# Side-chain swaps in a minibinder against an NlpC/P60 protein

The target is an NlpC/P60 domain-containing protein from Coriobacteriales.

Target sequence: MLAERGLLMQAPDGTRRNRNRSHQHFEHTRDAQQTNVIEAEPLTIYHQQAWRAVDPERKPQALMDASARQRDLVALAHATPAAEADQCAAWVERVFLRMGLGVVTGDASALYHAWCQSSDTRCLRVGMIVAVPAHPYGAGGRSWGHVGLYLGDSRVRHCTDGRLVDAPFELWASVYGVMAEPRWGWLGGIALGS

Starting binder: MKKISEDEFKRMKREIIKHLSKAVKKILAREGVEFEEEEEEELDDDEQEEIYLKNISKLPDDDREYLLLVASLMMNSFLKELQ

Folding the sequences together gives this model.
């Protein structure tokens, strides 16, 4: 249904822009279904423009300024496997457990209400959780919310649909913040840095 | 199973593009990248989409891949509301 029906992956990327009308991606509803995903081809050159893609030895500025515990949390966020679908909070809690910071439990809505006091992006710090108590997506979002880990430099890592995904913070907050204001804070009340 | 009209699909797509476009512009502004603005008067759907597509072409591949994921989430949410 959504695939290639012109929602997003019809961008005039460099590979086939001579198609004049954006309708070229909408040949027919059926065709869009299979995500001809011409956009699925990896445009690795665009990865070169992100700090992770341009120079893997160069670290993001926020991480270079982070405390040792914040850097350890980010490393564990990259090393901790995805949880099952609908288990976004379990993934975050597992990262914390592996960090040696203790056991924190609850779904994303519980974590939001217990630990997320700020909606001010100037207060957002590497290693904070970012959460909403409810969202309209999927079977449980209205009840359990959604949560991820802020990695610095406007990136949120979250477990969604059984996969680990790094999202630009602005998109994450816009998409998940449609029912309640996104907030952030230190999981367990344990500040990892300033 | 509910069928949707072309008009309903176009409305949902327009709303999703409008919503995501705001976040895309925030990302581009944060990065200091110039982006296209919509004109104040009402644009037809093709014009709105063309501006949107041009702006998202300036994003890294990972960000555009995330856009696909969240557009699917939003569309599925709209379809569920039609039931």
């Amino acid at each position: 249904m959504l695939a290639e029906r012109g929602l997003l992956m019809q961008a005039p990327d460099g590979t086939r822009r001579n198609r004049n009308r954006s309708h070229q991606h909408f040949e027919h509803t059926r065709d869009a279904q299979q995500t001809n995903v011409i956009e699925a081809e990896p445009l690795t050159i665009y990865h070169q423009q992100a700090w992770r893609a341009v120079d893997p030895e160069r670290k993001p500025q926020a991480l270079m300024d982070a405390s040792a515990r914040q850097r350890d949390l980010v490393a564990l966020a990259h090393a901790t496997p995805a949880a099952e679908a609908d288990q976004c909070a379990a993934w975050v809690e597992r990262v914390f457990l592996r960090m040696g910071l203790g056991v924190v439990t609850g779904d994303a809505s519980a974590l939001y209400h217990a630990w997320c006091q700020s909606s001010d992006t100037r207060c957002l710090r590497v290693g904070m959780i970012v959460a909403v108590p409810a969202h309209p997506y999927g079977a449980g979002g209205r009840s359990w919310g959604h949560v991820g880990l802020y990695l610095g430099d406007s990136r949120v890592r979250h477990c969604t649909d059984g996969r680990l995904v790094d999202a630009p913070f602005e998109l994450w907050a816009s998409v998940y913040g449609v029912m309640a204001e996104p907030r952030w804070g230190w999981l367990g009340g344990i500040a990892l840095g300033s | 199973m509910k069928k949707i009209s072309e008009d309903e699909f176009k409305r949902m797509k327009r709303e999703i593009i409008k919503h995501l476009s705001k976040a895309v512009k925030k990302i581009l502004a944060r990065e200091g990248v110039e982006f296209e603005e919509e004109e104040e008067e009402e644009l037809d759907d093709d014009e709105q989409e063309e501006i949107y597509l041009k702006n998202i072409s300036k994003l890294p591949d990972d960000d555009r891949e995330y856009l696909l994921l969240v557009a699917s989430l939003m569309m599925n949410s709209f379809l569920k509301e039609l039931q």

All structures and binding effects here are computed predictions, not experimental findings.

## K13E, D46E, E49K, D63E

The first mutant swaps K to E at position 13, D to E at 46, E to K at 49 and D to E at 63. Binder K13 touches target L7, while D63 pairs with target R155 and touches P168. The swaps appear to impair predicted binding severely. The binder shifts, and its E63 meets target L171 instead. Losing the salt bridge may outweigh a new hydrogen bond from E46 to target H28.

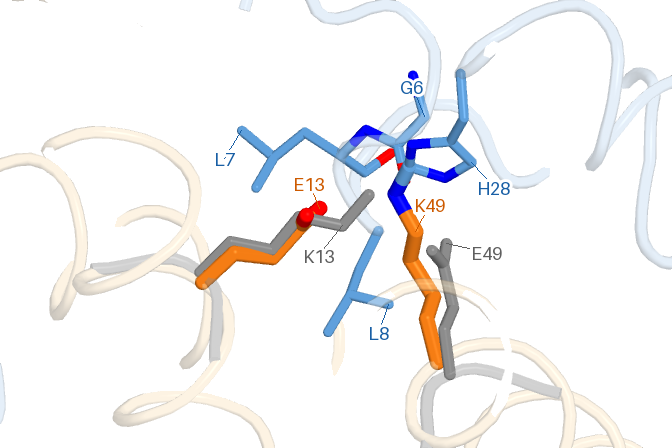
K13E and E49K near target G6, L7, L8 and H28, with old side chains gray, new ones orange and target residues blue. Throughout, dashed lines are the polar contacts of just the one model drawn; the text goes by what most predictions agree on, which may be fewer bonds.

## A23Y, A71L, L73Y, K80E

This mutant swaps A to Y at position 23, A to L at 71, L to Y at 73 and K to E at 80. The first three originally contact target L171, L7 and Y137, respectively. For predicted binding, the combination is highly detrimental. No reliable pose emerges, perhaps because three larger side chains crowd the interface.

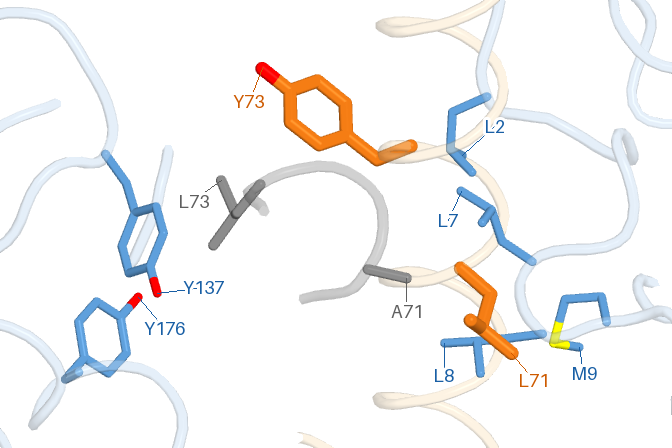
L73Y and A71L on the earlier pose, near target L7 and Y137.

## I27F, L68K

I to F at position 27 alters a helix 1 contact with target P168, E170 and L171, and L to K at 68 alters one with target M9. The prediction flags a possible large affinity loss. In a shifted pose, F27 misses target P168 and K68 has no steady partner. The ring may fit less well than branched isoleucine.

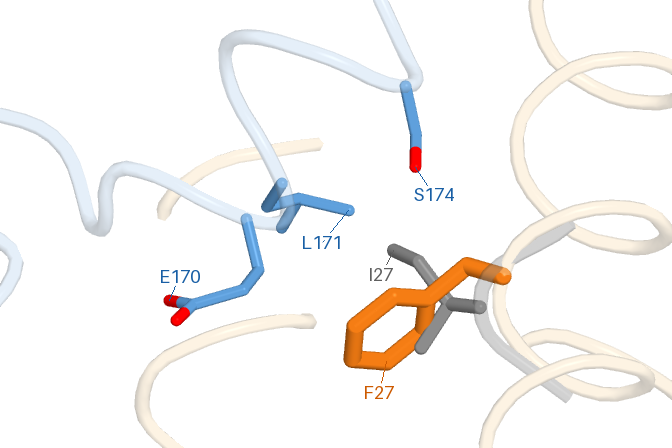
I27F beside target E170, L171 and S174.

## I17L, I27R, I56M, L73M

The swaps are I to L at position 17, I to R at 27, I to M at 56 and L to M at 73. Binder I27 lies against the target's L171 patch and L73 against its Y137; the others make marginal contacts. Once these swaps are in, affinity is expected to be far lower. The binder cannot be placed confidently, possibly because arginine brings charge into nonpolar packing.

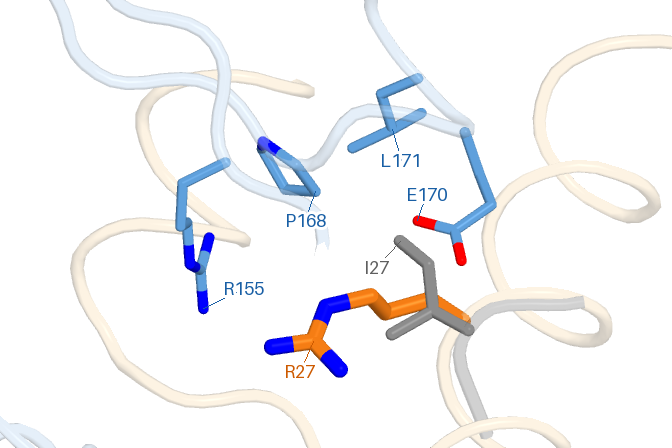
I27R on the earlier pose, near target R155, P168, E170 and L171.

## E6L, L59F

E to L at position 6 replaces the salt-bridge partner of target R5, and L to F at 59 changes an unengaged loop residue. In short, predicted binding is likely unchanged. The binder sits differently, with F59 against target W51 and L171, which may offset the lost bridge. The starting sequence remains the working design.

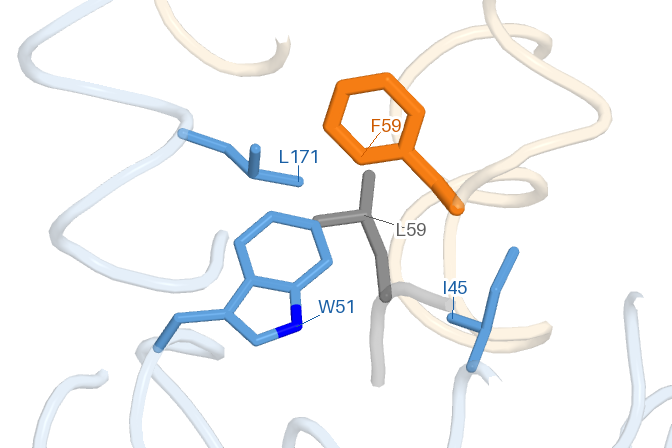
L59F with target I45, W51 and L171.

## L53I, L68F

L to I at position 53 and L to F at 68 replace leucines touching target P12 and M9, respectively. On this prediction, the pair would make binding much weaker. Binder I53 loses its contact and F68 meets target G6, suggesting that shape matters as well as hydrophobicity.

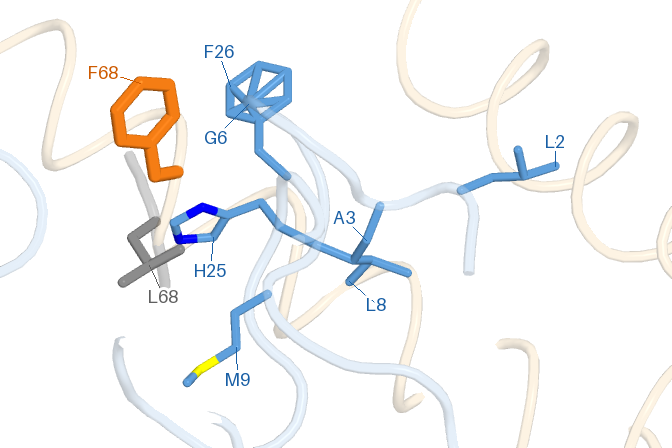
L68F near target G6, L8 and M9.

## F9M, Y52I, R64E, V70L

This mutant swaps F to M at position 9, Y to I at 52, R to E at 64 and V to L at 70. Binder F9 rests on target R5 and V70 on target V175; the others only graze the surface. The set appears to weaken modelled binding greatly. Without a dependable pose, the cause is unresolved.

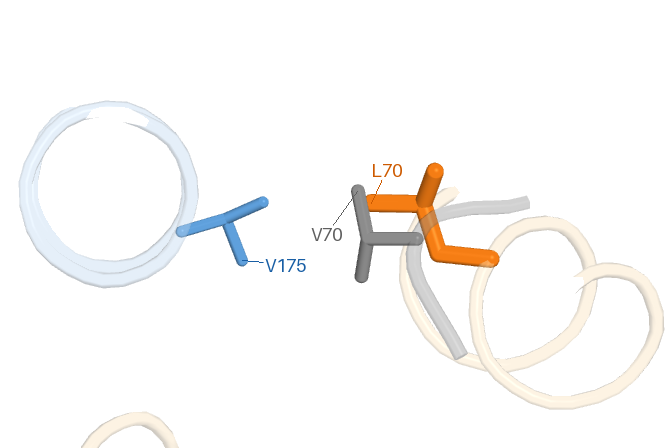
V70L on the earlier pose, beside target V175.

## E49K, S77E

E to K at position 49 changes a residue skimming target G6, and S to E at 77 changes one against target Y137. For computed binding, the pair is strongly detrimental. In a different pose, E77 touches target P136 and Y137 but approaches target E4, where like charges may repel.

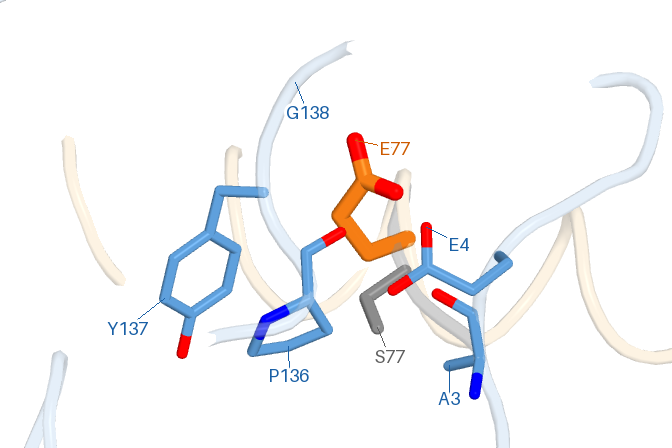
S77E near target E4, P136 and Y137.

## A71I, M74I

In helix 3, A to I at position 71 and M to I at 74 alter contacts with target L7 and Y137, respectively. The prediction points to a possible steep fall in affinity. The binder repositions, keeping the contact at 74 but losing that at 71. Beta-branched side chains may suit this helical face poorly.

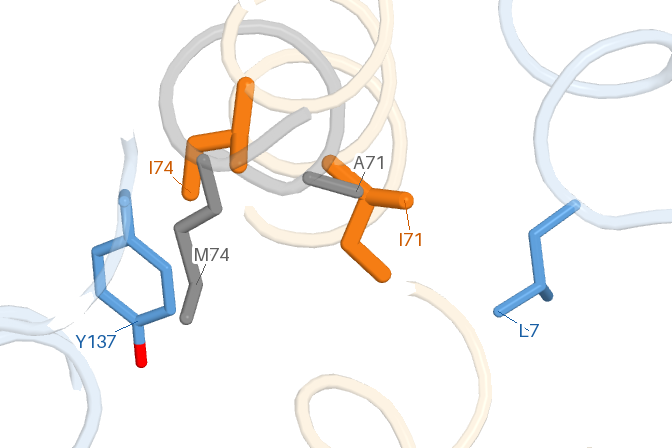
M74I and A71I with target L7 and Y137.

## F9K, D63Q, L67I, M74I

The swaps are F to K at position 9, D to Q at 63, L to I at 67 and M to I at 74, whose main target partners are R5, R155, L171 and Y137, respectively. With these in place, predicted affinity is much lower. The pose changes, K9 and I67 largely disengage, and neutral Q63 forms no salt bridge. Any of these losses could contribute.

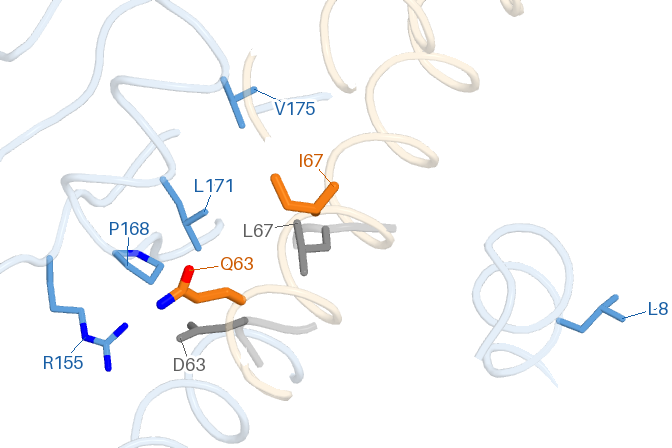
D63Q and L67I near target R155, P168, L171 and V175.

## D46Y, I56L, R64L, E81D

This mutant swaps D to Y at position 46, I to L at 56, R to L at 64 and E to D at 81, residues that at most brush the target. In brief, predicted binding is likely far worse. No trustworthy pose results, and the sparse original contacts do not explain why.

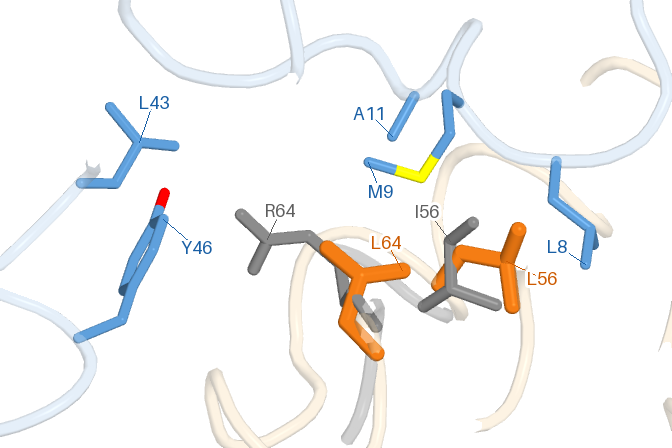
R64L and I56L on the earlier pose, near target L8 and M9.

## K80I, E81D

K to I at position 80 and E to D at 81 change residues grazing target G138 and R142, respectively. On this prediction, binding would be about the same. Binder D81 forms a salt bridge with target R142, perhaps balanced by A71 leaving target L7. Neither swap is kept.

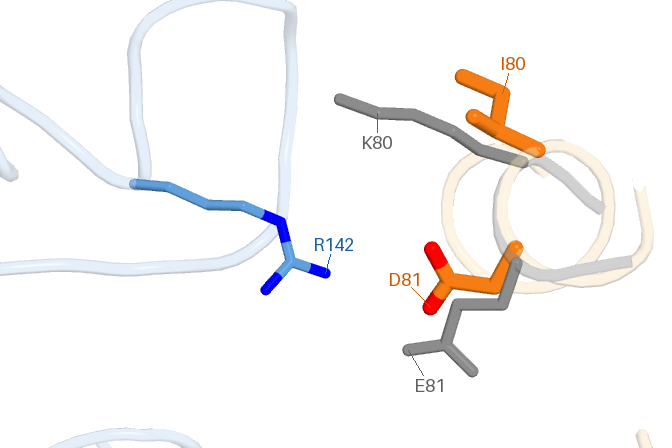
E81D and K80I near target R142.

## E6W, A23M, I27V, L73R

The swaps are E to W at position 6, A to M at 23, I to V at 27 and L to R at 73. Binder E6 pairs with target R5, A23 and I27 share target L171, and L73 meets target Y137. The mutant appears to damage predicted binding badly. Its placement is uncertain, though bulk at 23 or charge at 73 could disturb packing.

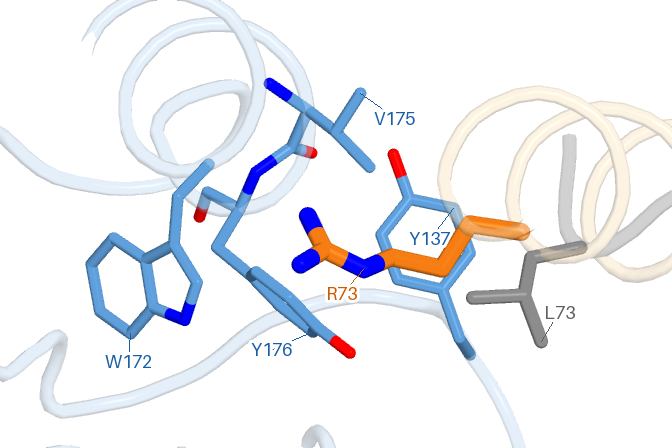
L73R on the earlier pose, among target Y137, W172, V175 and Y176.

## L73M, M75F

L to M at position 73 changes a contact with target Y137, and M to F at 75 changes a residue without a steady partner. For predicted binding, the pair is beneficial, and this mutant becomes the working design. Binder M73 reaches target Y137 and Y176, while F75 meets target A40 and L43. As the pose shifts, binder K2 gains a backbone hydrogen bond with target A40.

Flexible methionine plausibly fits against both tyrosines while phenylalanine extends the nonpolar interface. Neither is tested alone, and M73 also occurs in the much poorer mutant carrying R27.

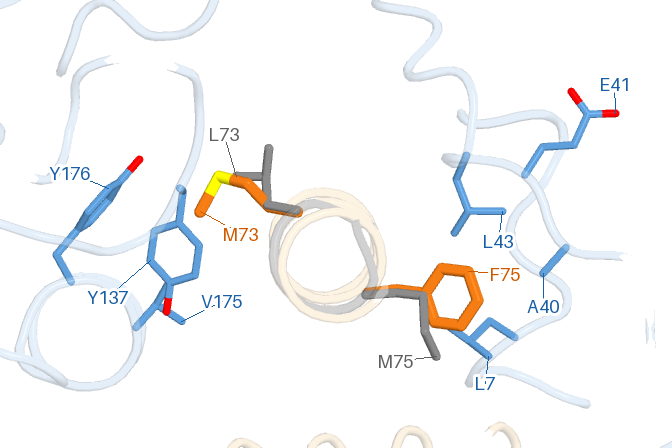
M75F and L73M with target A40, L43, Y137 and Y176.

## K13Y, K54Q

K to Y at position 13 replaces a residue touching target L7, and K to Q at 54 replaces an unengaged one. The prediction flags possibly unchanged affinity, so the working design stands. Neither new residue finds a steady partner. The binder's first two residues lose their contacts with target E39, A40 and E41, suggesting that these contribute little.

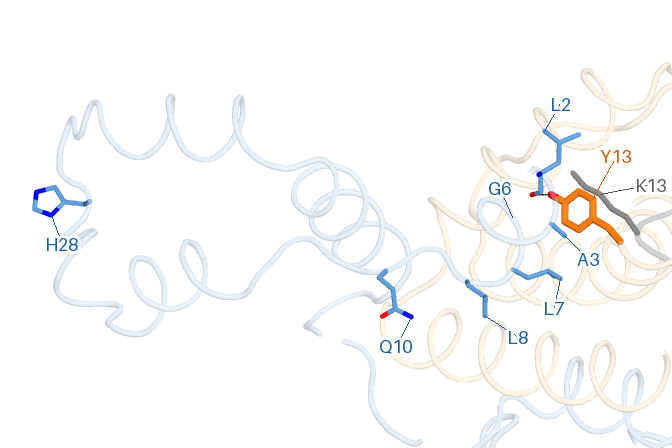
K13Y near target G6, L7 and L8.

## H19V, A23G, P60A, L68A

This mutant swaps H to V at position 19, A to G at 23, P to A at 60 and L to A at 68. Binder H19 hydrogen-bonds to target S174 and A23 touches target L171; the others have no steady contact in the working design. With the swaps in, expected affinity is higher, and all four are carried forward.

Binder V19 touches target V178 and makes a backbone hydrogen bond to target S174. Binder Y66 gains a hydrogen bond to target H158, and M74 reaches target V175. Smaller residues at 19 and 23 may let the helices settle closer, although no swap is isolated.

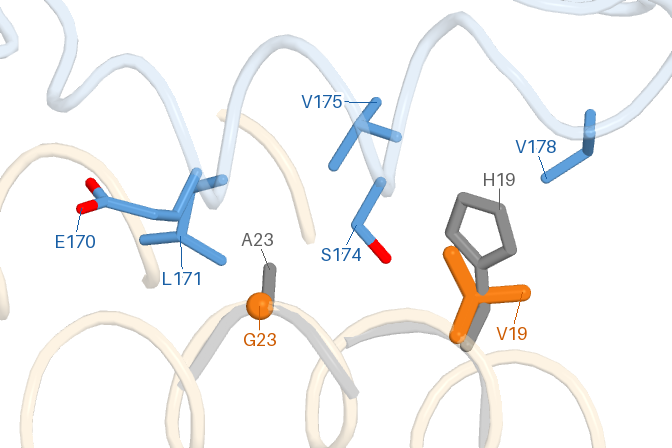
H19V and A23G near target L171, S174 and V178.

## E6G, G23A, R30V, S77G

The swaps are E to G at position 6, G to A at 23, R to V at 30 and S to G at 77. Binder E6 and G23 contribute little contact, whereas R30 bonds to target S154 and E170, and S77 to the backbone of target P136. In short, computed binding is likely far worse. Binder A23 regains target L171, but V30 and G77 lose those polar bonds, a plausible cause.

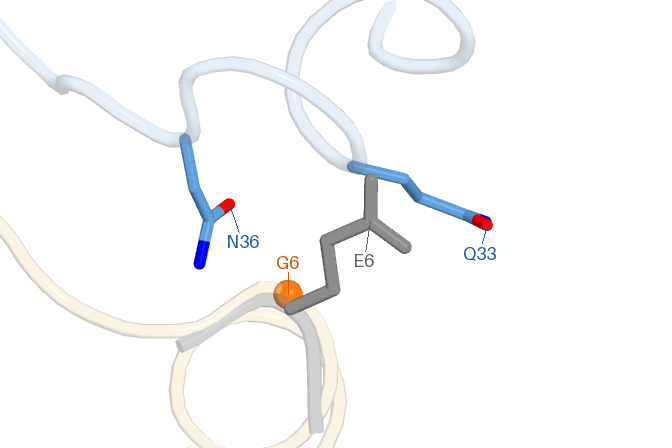
E6G near target Q33 and N36.

## What the predictions favor

The best design is predicted to bind far better than the start, with a confidently modelled interface. It carries V19, G23, A60, A68, M73 and F75.

Final binder: MKKISEDEFKRMKREIIKVLSKGVKKILAREGVEFEEEEEEELDDDEQEEIYLKNISKLADDDREYLALVASMMFNSFLKELQ

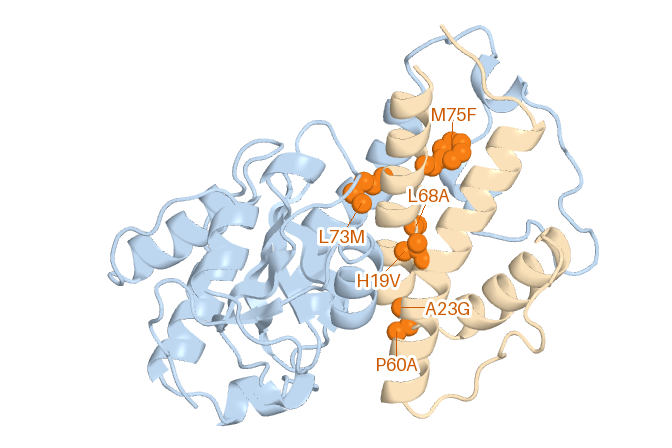
The final complex, with the target pale blue, the binder pale orange and side chains that differ from the start as orange spheres.

The predictions favor nonpolar packing from helices 1 and 3. Binder I27, Y66 and L67 gather around target L171, with the tyrosine also hydrogen-bonding to target H158. Binder V70 and the flexible M73 and M74 cover target Y137, V175 and Y176. Small residues at 19 and 23 and an aromatic at 75 are favored in the combinations tried.

Around this core, the preferred polar pairs are binder R30 with target E170 and S154, binder D63 with target R155, and binder S77 with the backbone of target P136. Although the evidence comes from combined swaps, the predictions argue against removing these pairs, adding bulk at 23 or 71, replacing isoleucine at 27, or placing charge at 73 or 77.